# Nanobody designs against a NifU family protein

The target is a NifU family protein from the Terrabacteria group.

Target sequence: MDTVNSTNETEKKFATSDDPETEKKIIEVINKLRPYLQRDGGDLEYVKFEDGVVYVHVLGACSGCMFISDDIKEGVELILVEEVPGVNEVIAI

Starting nanobody, numbered sequentially along the chain: QLQLVESGGGLVQAGGSMRLSCAASRNIGRYQVGWHRQAPGKQRELVAKIVAFLATYADSVKGRFTISRDNTKNTVYLQMNSLKVEDTAVYYCAARLVRSEPYYWGQGTQVTVSS

Predicted starting complex, target first:
Amino acid sequence: MDTVNSTNETEKKFATSDDPETEKKIIEVINKLRPYLQRDGGDLEYVKFEDGVVYVHVLGACSGCMFISDDIKEGVELILVEEVPGVNEVIAI
Amino acid sequence: QLQLVESGGGLVQAGGSMRLSCAASRNIGRYQVGWHRQAPGKQRELVAKIVAFLATYADSVKGRFTISRDNTKNTVYLQMNSLKVEDTAVYYCAARLVRSEPYYWGQGTQVTVSS
Repeated sequence: MDTVNSTNETEKKFATSDDPETEKKIIEVINKLRPYLQRDGGDLEYVKFEDGVVYVHVLGACSGCMFISDDIKEGVELILVEEVPGVNEVIAI
Repeated sequence: QLQLVESGGGLVQAGGSMRLSCAASRNIGRYQVGWHRQAPGKQRELVAKIVAFLATYADSVKGRFTISRDNTKNTVYLQMNSLKVEDTAVYYCAARLVRSEPYYWGQGTQVTVSS
């Protein structure tokens, strides 16, 4: 049976908004990213963290403008997933 | 399987500059990539790390070293300025795609800083 492997650590893959330490780390990382985004006229706002997913508002020089590149969204996701244990995805709402 | 090959090391005088390269066998834009170093008799330590557009540094090298990435060449660089004798070490490139996986390591390149 293959049930005894490292599956014991699965409960730590996902964190919820009830995890204030993980939420604090998410906000800290977002604050580190903001100068990079603000150089290009954009910004991010943390909304919530739920089931391994960070929800953000994309803010910018123009509301309804489509200047935020997919590469920036992908980069933010890669950074948060790497820097904050328990984050698996970032969604802009 | 990812392969990493470091180059650019050698002998340099204190106060000098040197650029290391880490060539990857495939695209590493989604990888966390770091430079580590190991001085004689010491444990290997992280020097610089890049994830997407975010670079971070050990306190001992902040302001002197710069990590950068060129995804069109599958290469990560470490620009080292204002070198000190204590920067003497073997420098290793390391990369991983996900936190749960072990690092892929290069074979290392020697950097020797003489006074």

All structures and binding effects described here, however plausible, are computed and have not been measured.

Design 1. L54E, in CDR2 of the starting nanobody, gives a far poorer predicted binder. Leu54 rests against the target's Leu33, Tyr36 and Ile79, whereas the glutamate variant cannot be placed reliably on the target. Burying a charge among these largely nonpolar side chains is probably too costly. The starting sequence remains the template, the best design so far and the basis for the next edit.

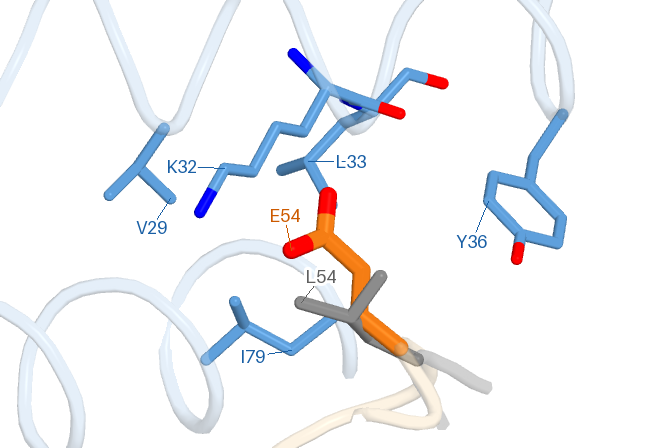
L54E laid onto the template's pose, with the old side chain gray, the new one orange, and target residues Val29, Lys32, Leu33, Tyr36 and Ile79 blue. Dashes in these pictures mark polar contacts in a single prediction; the text goes by what most predictions agree on, which may be fewer bonds.

Design 2. With A52L in CDR2, predicted affinity decreases sharply. The binder's Ala52 lies against Gly75 and Ile79 of a target helix, and with leucine no convincing complex emerges. Glycine lets a partner approach the helix backbone closely, so there is likely room for a methyl group and little more.

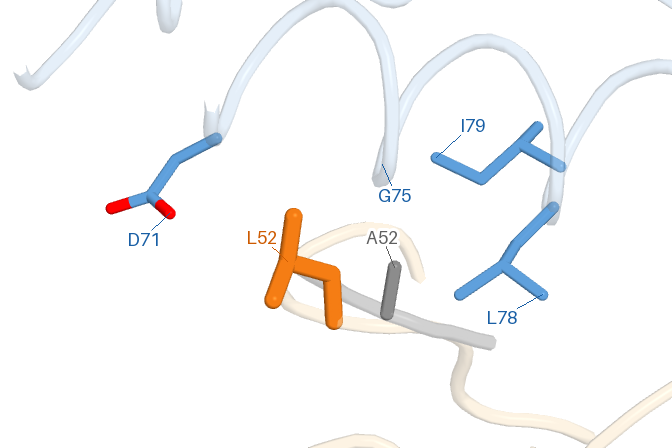
A52L beside target residues Asp71, Gly75, Leu78 and Ile79.

Design 3. R30H in CDR1 makes a much poorer predicted binder. Arg30 forms a salt bridge with the target's Glu74 and leans on its Leu78, while the histidine variant's position on the target is uncertain. Shorter and mostly uncharged at neutral pH, histidine presumably cannot replace that ion pair.

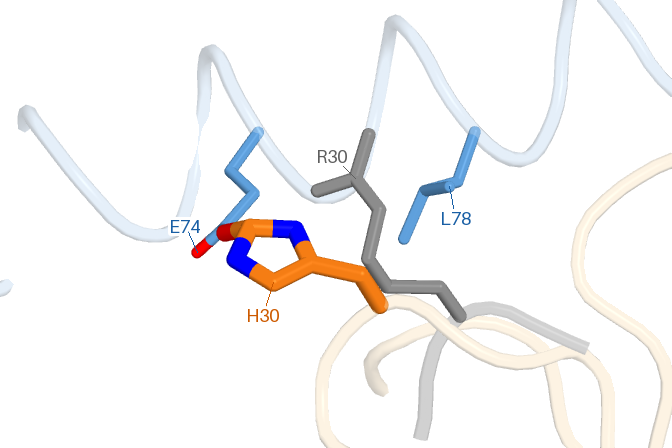
R30H with the target's Glu74 and Leu78.

Design 4. The CDR3 edit R99Y decreases predicted affinity greatly. In the template, Arg99 donates a hydrogen bond to the backbone of the target's Glu82 and touches its Pro85. A rigid aromatic ring may fit here less easily than a flexible arginine, but the variant has no dependable bound model to confirm this.

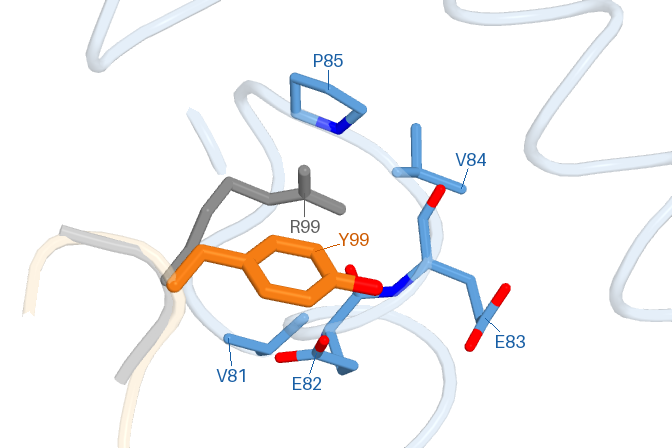
R99Y laid onto the template's pose, near target residues Val81, Glu82, Glu83, Val84 and Pro85.

Design 5. P102Y, also in CDR3, yields a better predicted binder and becomes the template. Neither proline nor tyrosine keeps steady contact with the target. However, the binder's Val98 now settles against target residues Leu78, Val81 and Glu82, while its Arg99 gives up the contacts with the target's Glu82 and Pro85. Replacing proline may let the loop rearrange and bring a nonpolar side chain to the helix.

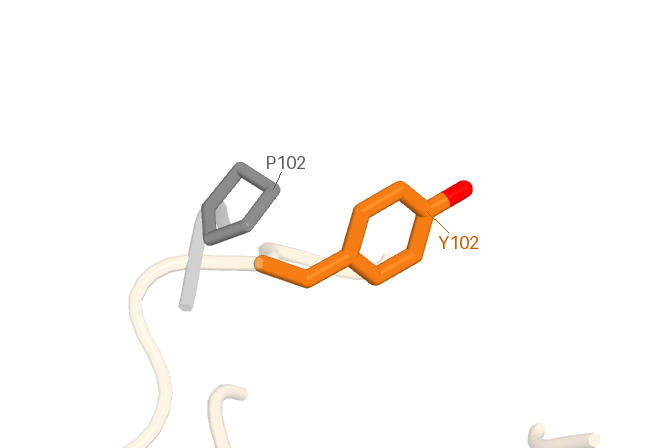
P102Y, with no target residue near enough to be drawn.

Design 6. With V98G in CDR3, the nanobody is a far poorer predicted binder. Valine covers the target's Leu78, Val81 and Glu82, whereas glycine only grazes Glu82. This suggests that the newly formed packing matters, although extra loop flexibility could add to the loss.

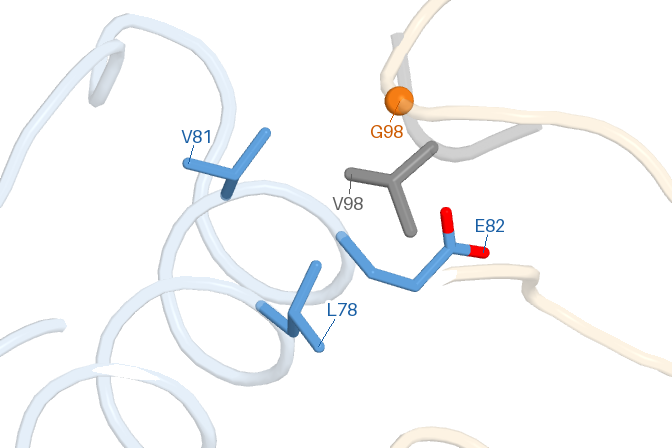
V98G facing target residues Leu78, Val81 and Glu82.

Design 7. A55P in CDR2 increases predicted affinity, and the edit joins P102Y in the template. Ala55 has no lasting contact with the target, but the proline ring meets the target's Tyr36. Proline often packs well against aromatic rings, and its restricted backbone may also steady the loop.

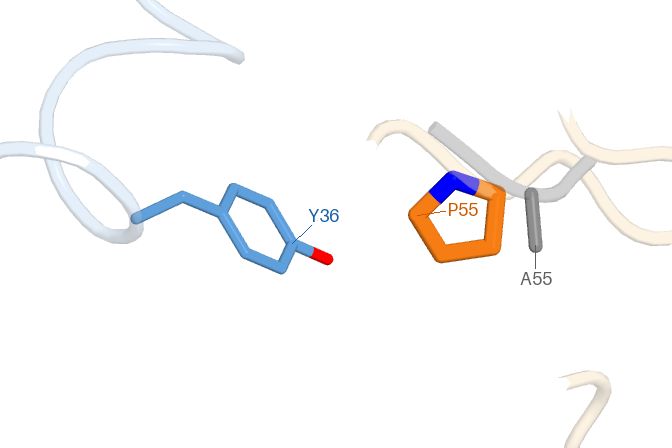
A55P next to the target's Tyr36.

Design 8. L54V in CDR2 produces a poorer predicted binder. Valine keeps the contacts with target residues Leu33, Tyr36 and Ile79 but misses Lys32, which leucine reaches in this template. The binder's Lys49 also loses its salt bridge to the target's Glu83, and binder Val51 leaves target Glu82. The shorter side chain seems to seat the loop less well.

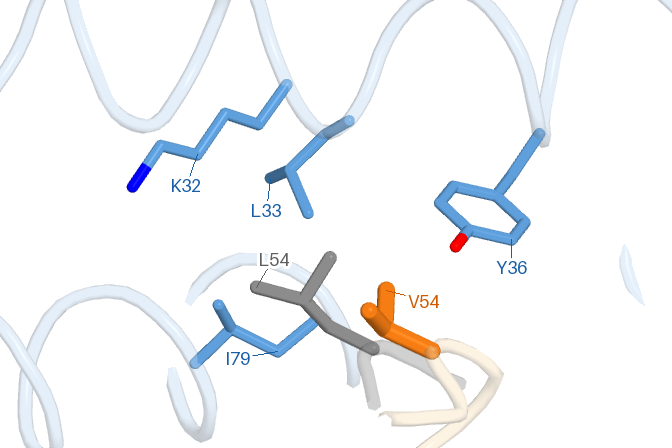
L54V among target residues Lys32, Leu33, Tyr36 and Ile79.

Design 9. After Y103F in CDR3, predicted affinity is about the same, and the template keeps tyrosine. Neither ring consistently engages the target, so the hydroxyl group appears to contribute little to the interface.

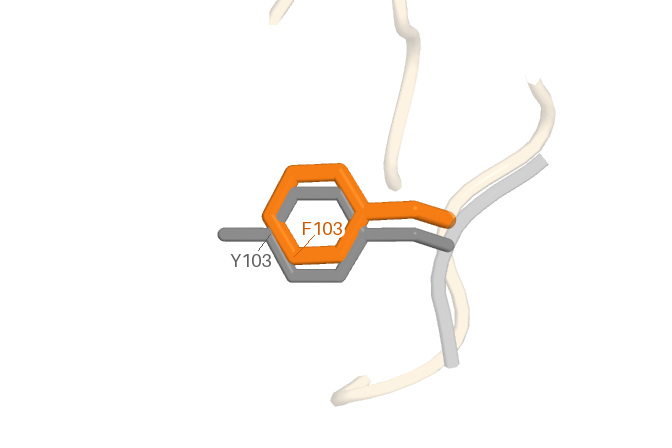
Y103F, with no target residue within drawing distance.

Design 10. R96F in CDR3 brings a large decrease in predicted affinity. Arg96 forms a salt bridge with the target's Glu82, and the phenylalanine variant has no well-defined binding position. The likely cause is that an uncharged ring cannot serve as a partner for the carboxylate.

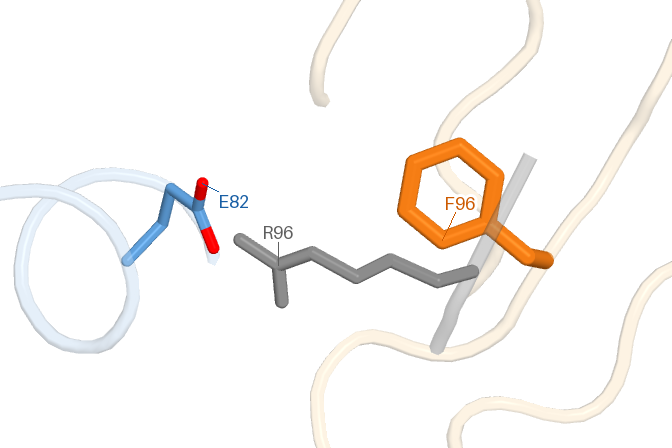
R96F beside the target's Glu82.

Design 11. G29E in CDR1 leaves predicted affinity essentially unchanged and is not carried forward. Glycine and glutamate both merely brush the target's Leu78. The position seems peripheral enough to accept a larger, charged side chain without gaining anything from it.

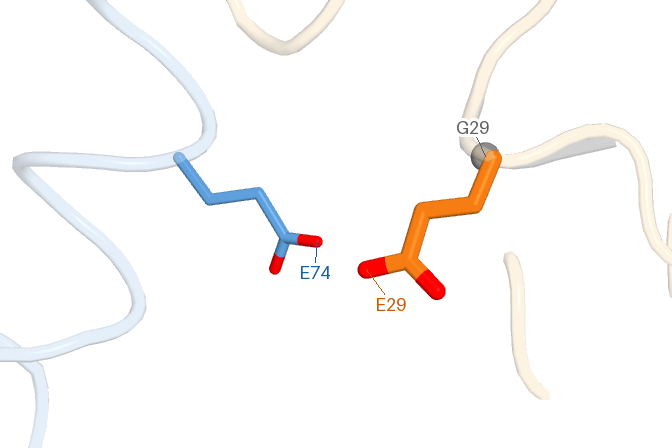
G29E with the target's Glu74.

Design 12. The CDR2 edit F53L makes a much poorer predicted binder. Phe53 sits among target residues Leu33, Tyr36, Gly75, Val76 and Ile79, while leucine keeps only Tyr36 and picks up Met66. The binder's Arg30, Ala52 and Leu54 also lose contact with the target's Leu78, Gly75 and Tyr36, respectively. New packing of binder Gln32 against target Glu82, and a hydrogen bond from binder Arg99 to the target's Asn88 backbone, do not compensate. The broad ring probably anchors the surrounding interface.

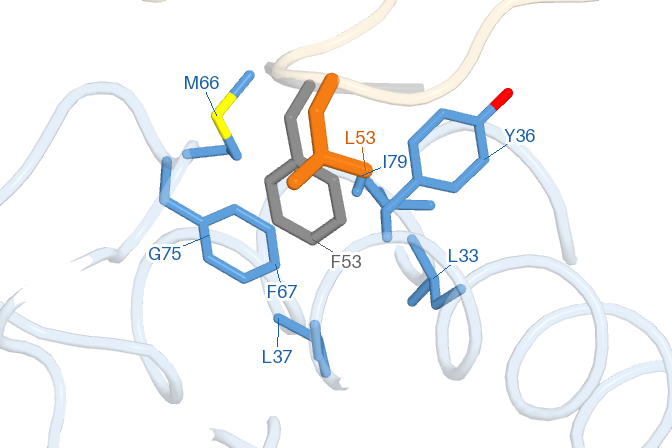
F53L amid target residues Leu33, Tyr36, Leu37, Met66, Phe67, Gly75 and Ile79.

Design 13. With Q32V in CDR1, predicted affinity increases, and this design becomes the template. Gln32 makes only glancing contact with the target's Glu82, whereas valine rests against it. The binder's Lys49 gains a salt bridge to the same glutamate, although its Val98 loses touch with the target's Leu78. The compact valine may support the glutamate's carbon chain while leaving room for lysine to reach the charged end.

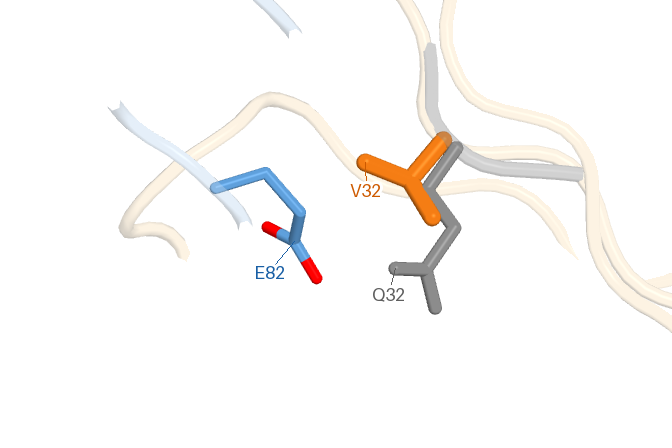
Q32V alongside the target's Glu82.

Design 14. F53S in CDR2 gives a poorer predicted binder. Phenylalanine's contacts with target residues Leu33, Tyr36, Gly75, Val76 and Ile79 shrink to a faint touch on Tyr36, though the binder's Leu54 gains the target's Lys32. Like leucine, serine apparently cannot fill the ring's space. The contacts do not explain why its penalty is milder than leucine's, and the two edits are made on different templates.

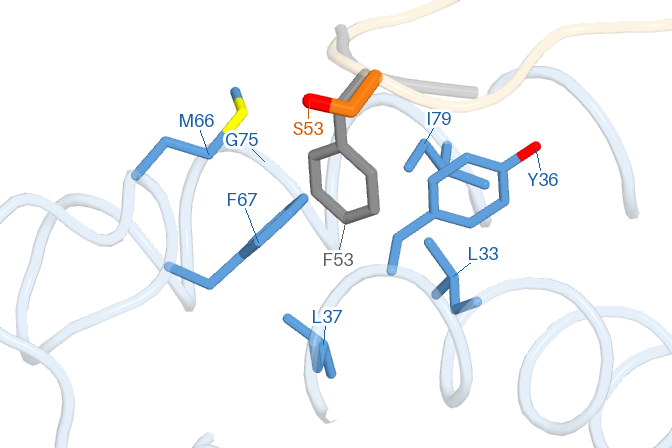
F53S amid target residues Leu33, Tyr36, Leu37, Met66, Phe67, Gly75 and Ile79.

Design 15. R96K in CDR3 is a comparable predicted binder, so the template retains arginine. Lysine preserves the salt bridge with the target's Glu82. Meanwhile, the binder's Lys49 loses its own bridge to that residue, and its Val98 regains the target's Leu78. Taken with R96F, this suggests that position 96 needs a positive charge more than it needs arginine's particular shape.

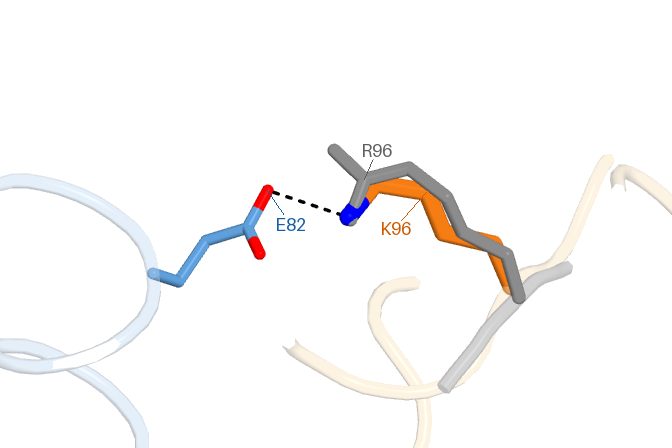
R96K beside the target's Glu82.

Design 16. With L54T in CDR2, predicted affinity decreases steeply. Threonine still touches the target's Leu33 and Ile79 but loses Tyr36, and a new hydrogen bond from binder Arg99 to the target's Val81 backbone does not offset the change. Threonine resembles valine in shape but carries a hydroxyl group. Together with the glutamate result, this implies that polarity costs more here than shortening alone.

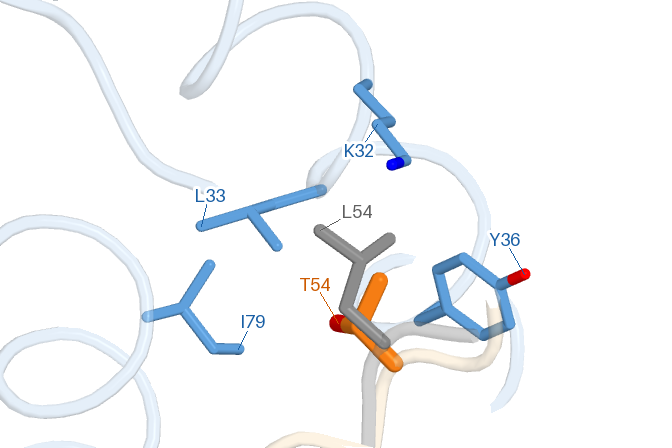
L54T among target residues Lys32, Leu33, Tyr36 and Ile79.

Design 17. V98L in CDR3 holds predicted affinity roughly level and is not adopted. Valine contacts the target's Val81 and Glu82, while leucine contacts its Leu78 and Val81. The binder's Arg99 also gains a hydrogen bond to the target's Val81 backbone. Either aliphatic side chain seems able to supply the packing that glycine lacks.

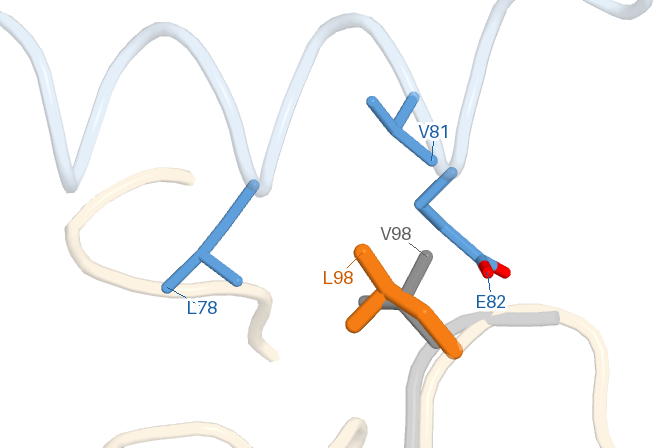
V98L facing target residues Leu78, Val81 and Glu82.

The best of the series is design 13, which carries Q32V, A55P and P102Y. It is a far better predicted binder than the starting nanobody, and its interface is modelled with confidence.

Final sequence: QLQLVESGGGLVQAGGSMRLSCAASRNIGRYVVGWHRQAPGKQRELVAKIVAFLPTYADSVKGRFTISRDNTKNTVYLQMNSLKVEDTAVYYCAARLVRSEYYYWGQGTQVTVSS

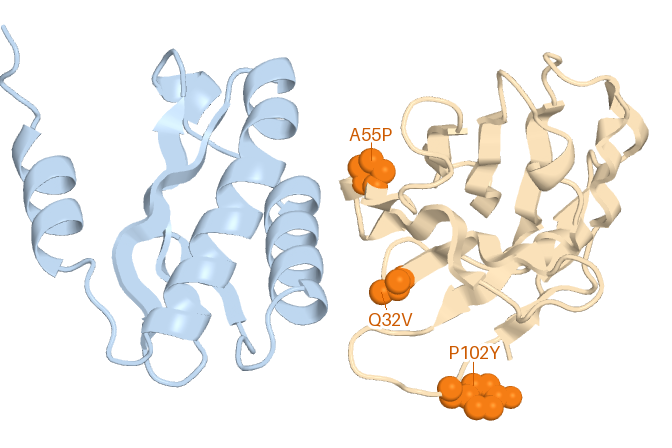
The whole final complex, with the target pale blue, the binder pale orange, and side chains that differ from the start as orange spheres.

The predictions favor a binder whose CDR2 lays a closely fitted nonpolar surface across the target helices bearing Leu33, Tyr36, Gly75, Val76 and Ile79. On the binder, this means a small alanine at 52, an aromatic phenylalanine at 53, leucine at 54, and proline at 55 against the target's Tyr36. The binder's Val51 extends this surface, though no edit tests it.

Beside that patch, the models favor positive side chains facing the target's glutamates. The binder's Arg30 pairs with target Glu74, arginine or lysine at binder position 96 pairs with target Glu82, and the binder's untested Lys49 bridges to both Glu82 and Glu83 of the target. Valine at binder position 32 and valine or leucine at 98 add packing along the same helix, the latter apparently helped by tyrosine in place of proline at 102. Arginine is preferred to tyrosine at binder position 99, although its partners vary and in the final model are the target's Val81, Val87 and Asn88.

The changes predicted to weaken binding are added bulk at binder position 52, loss of the ring at 53, a shorter or polar residue at 54, glycine at 98, and a neutral ring in place of arginine at 30, 96 or 99. Positions 29 and 103 tolerate the edits tried, with no predicted gain.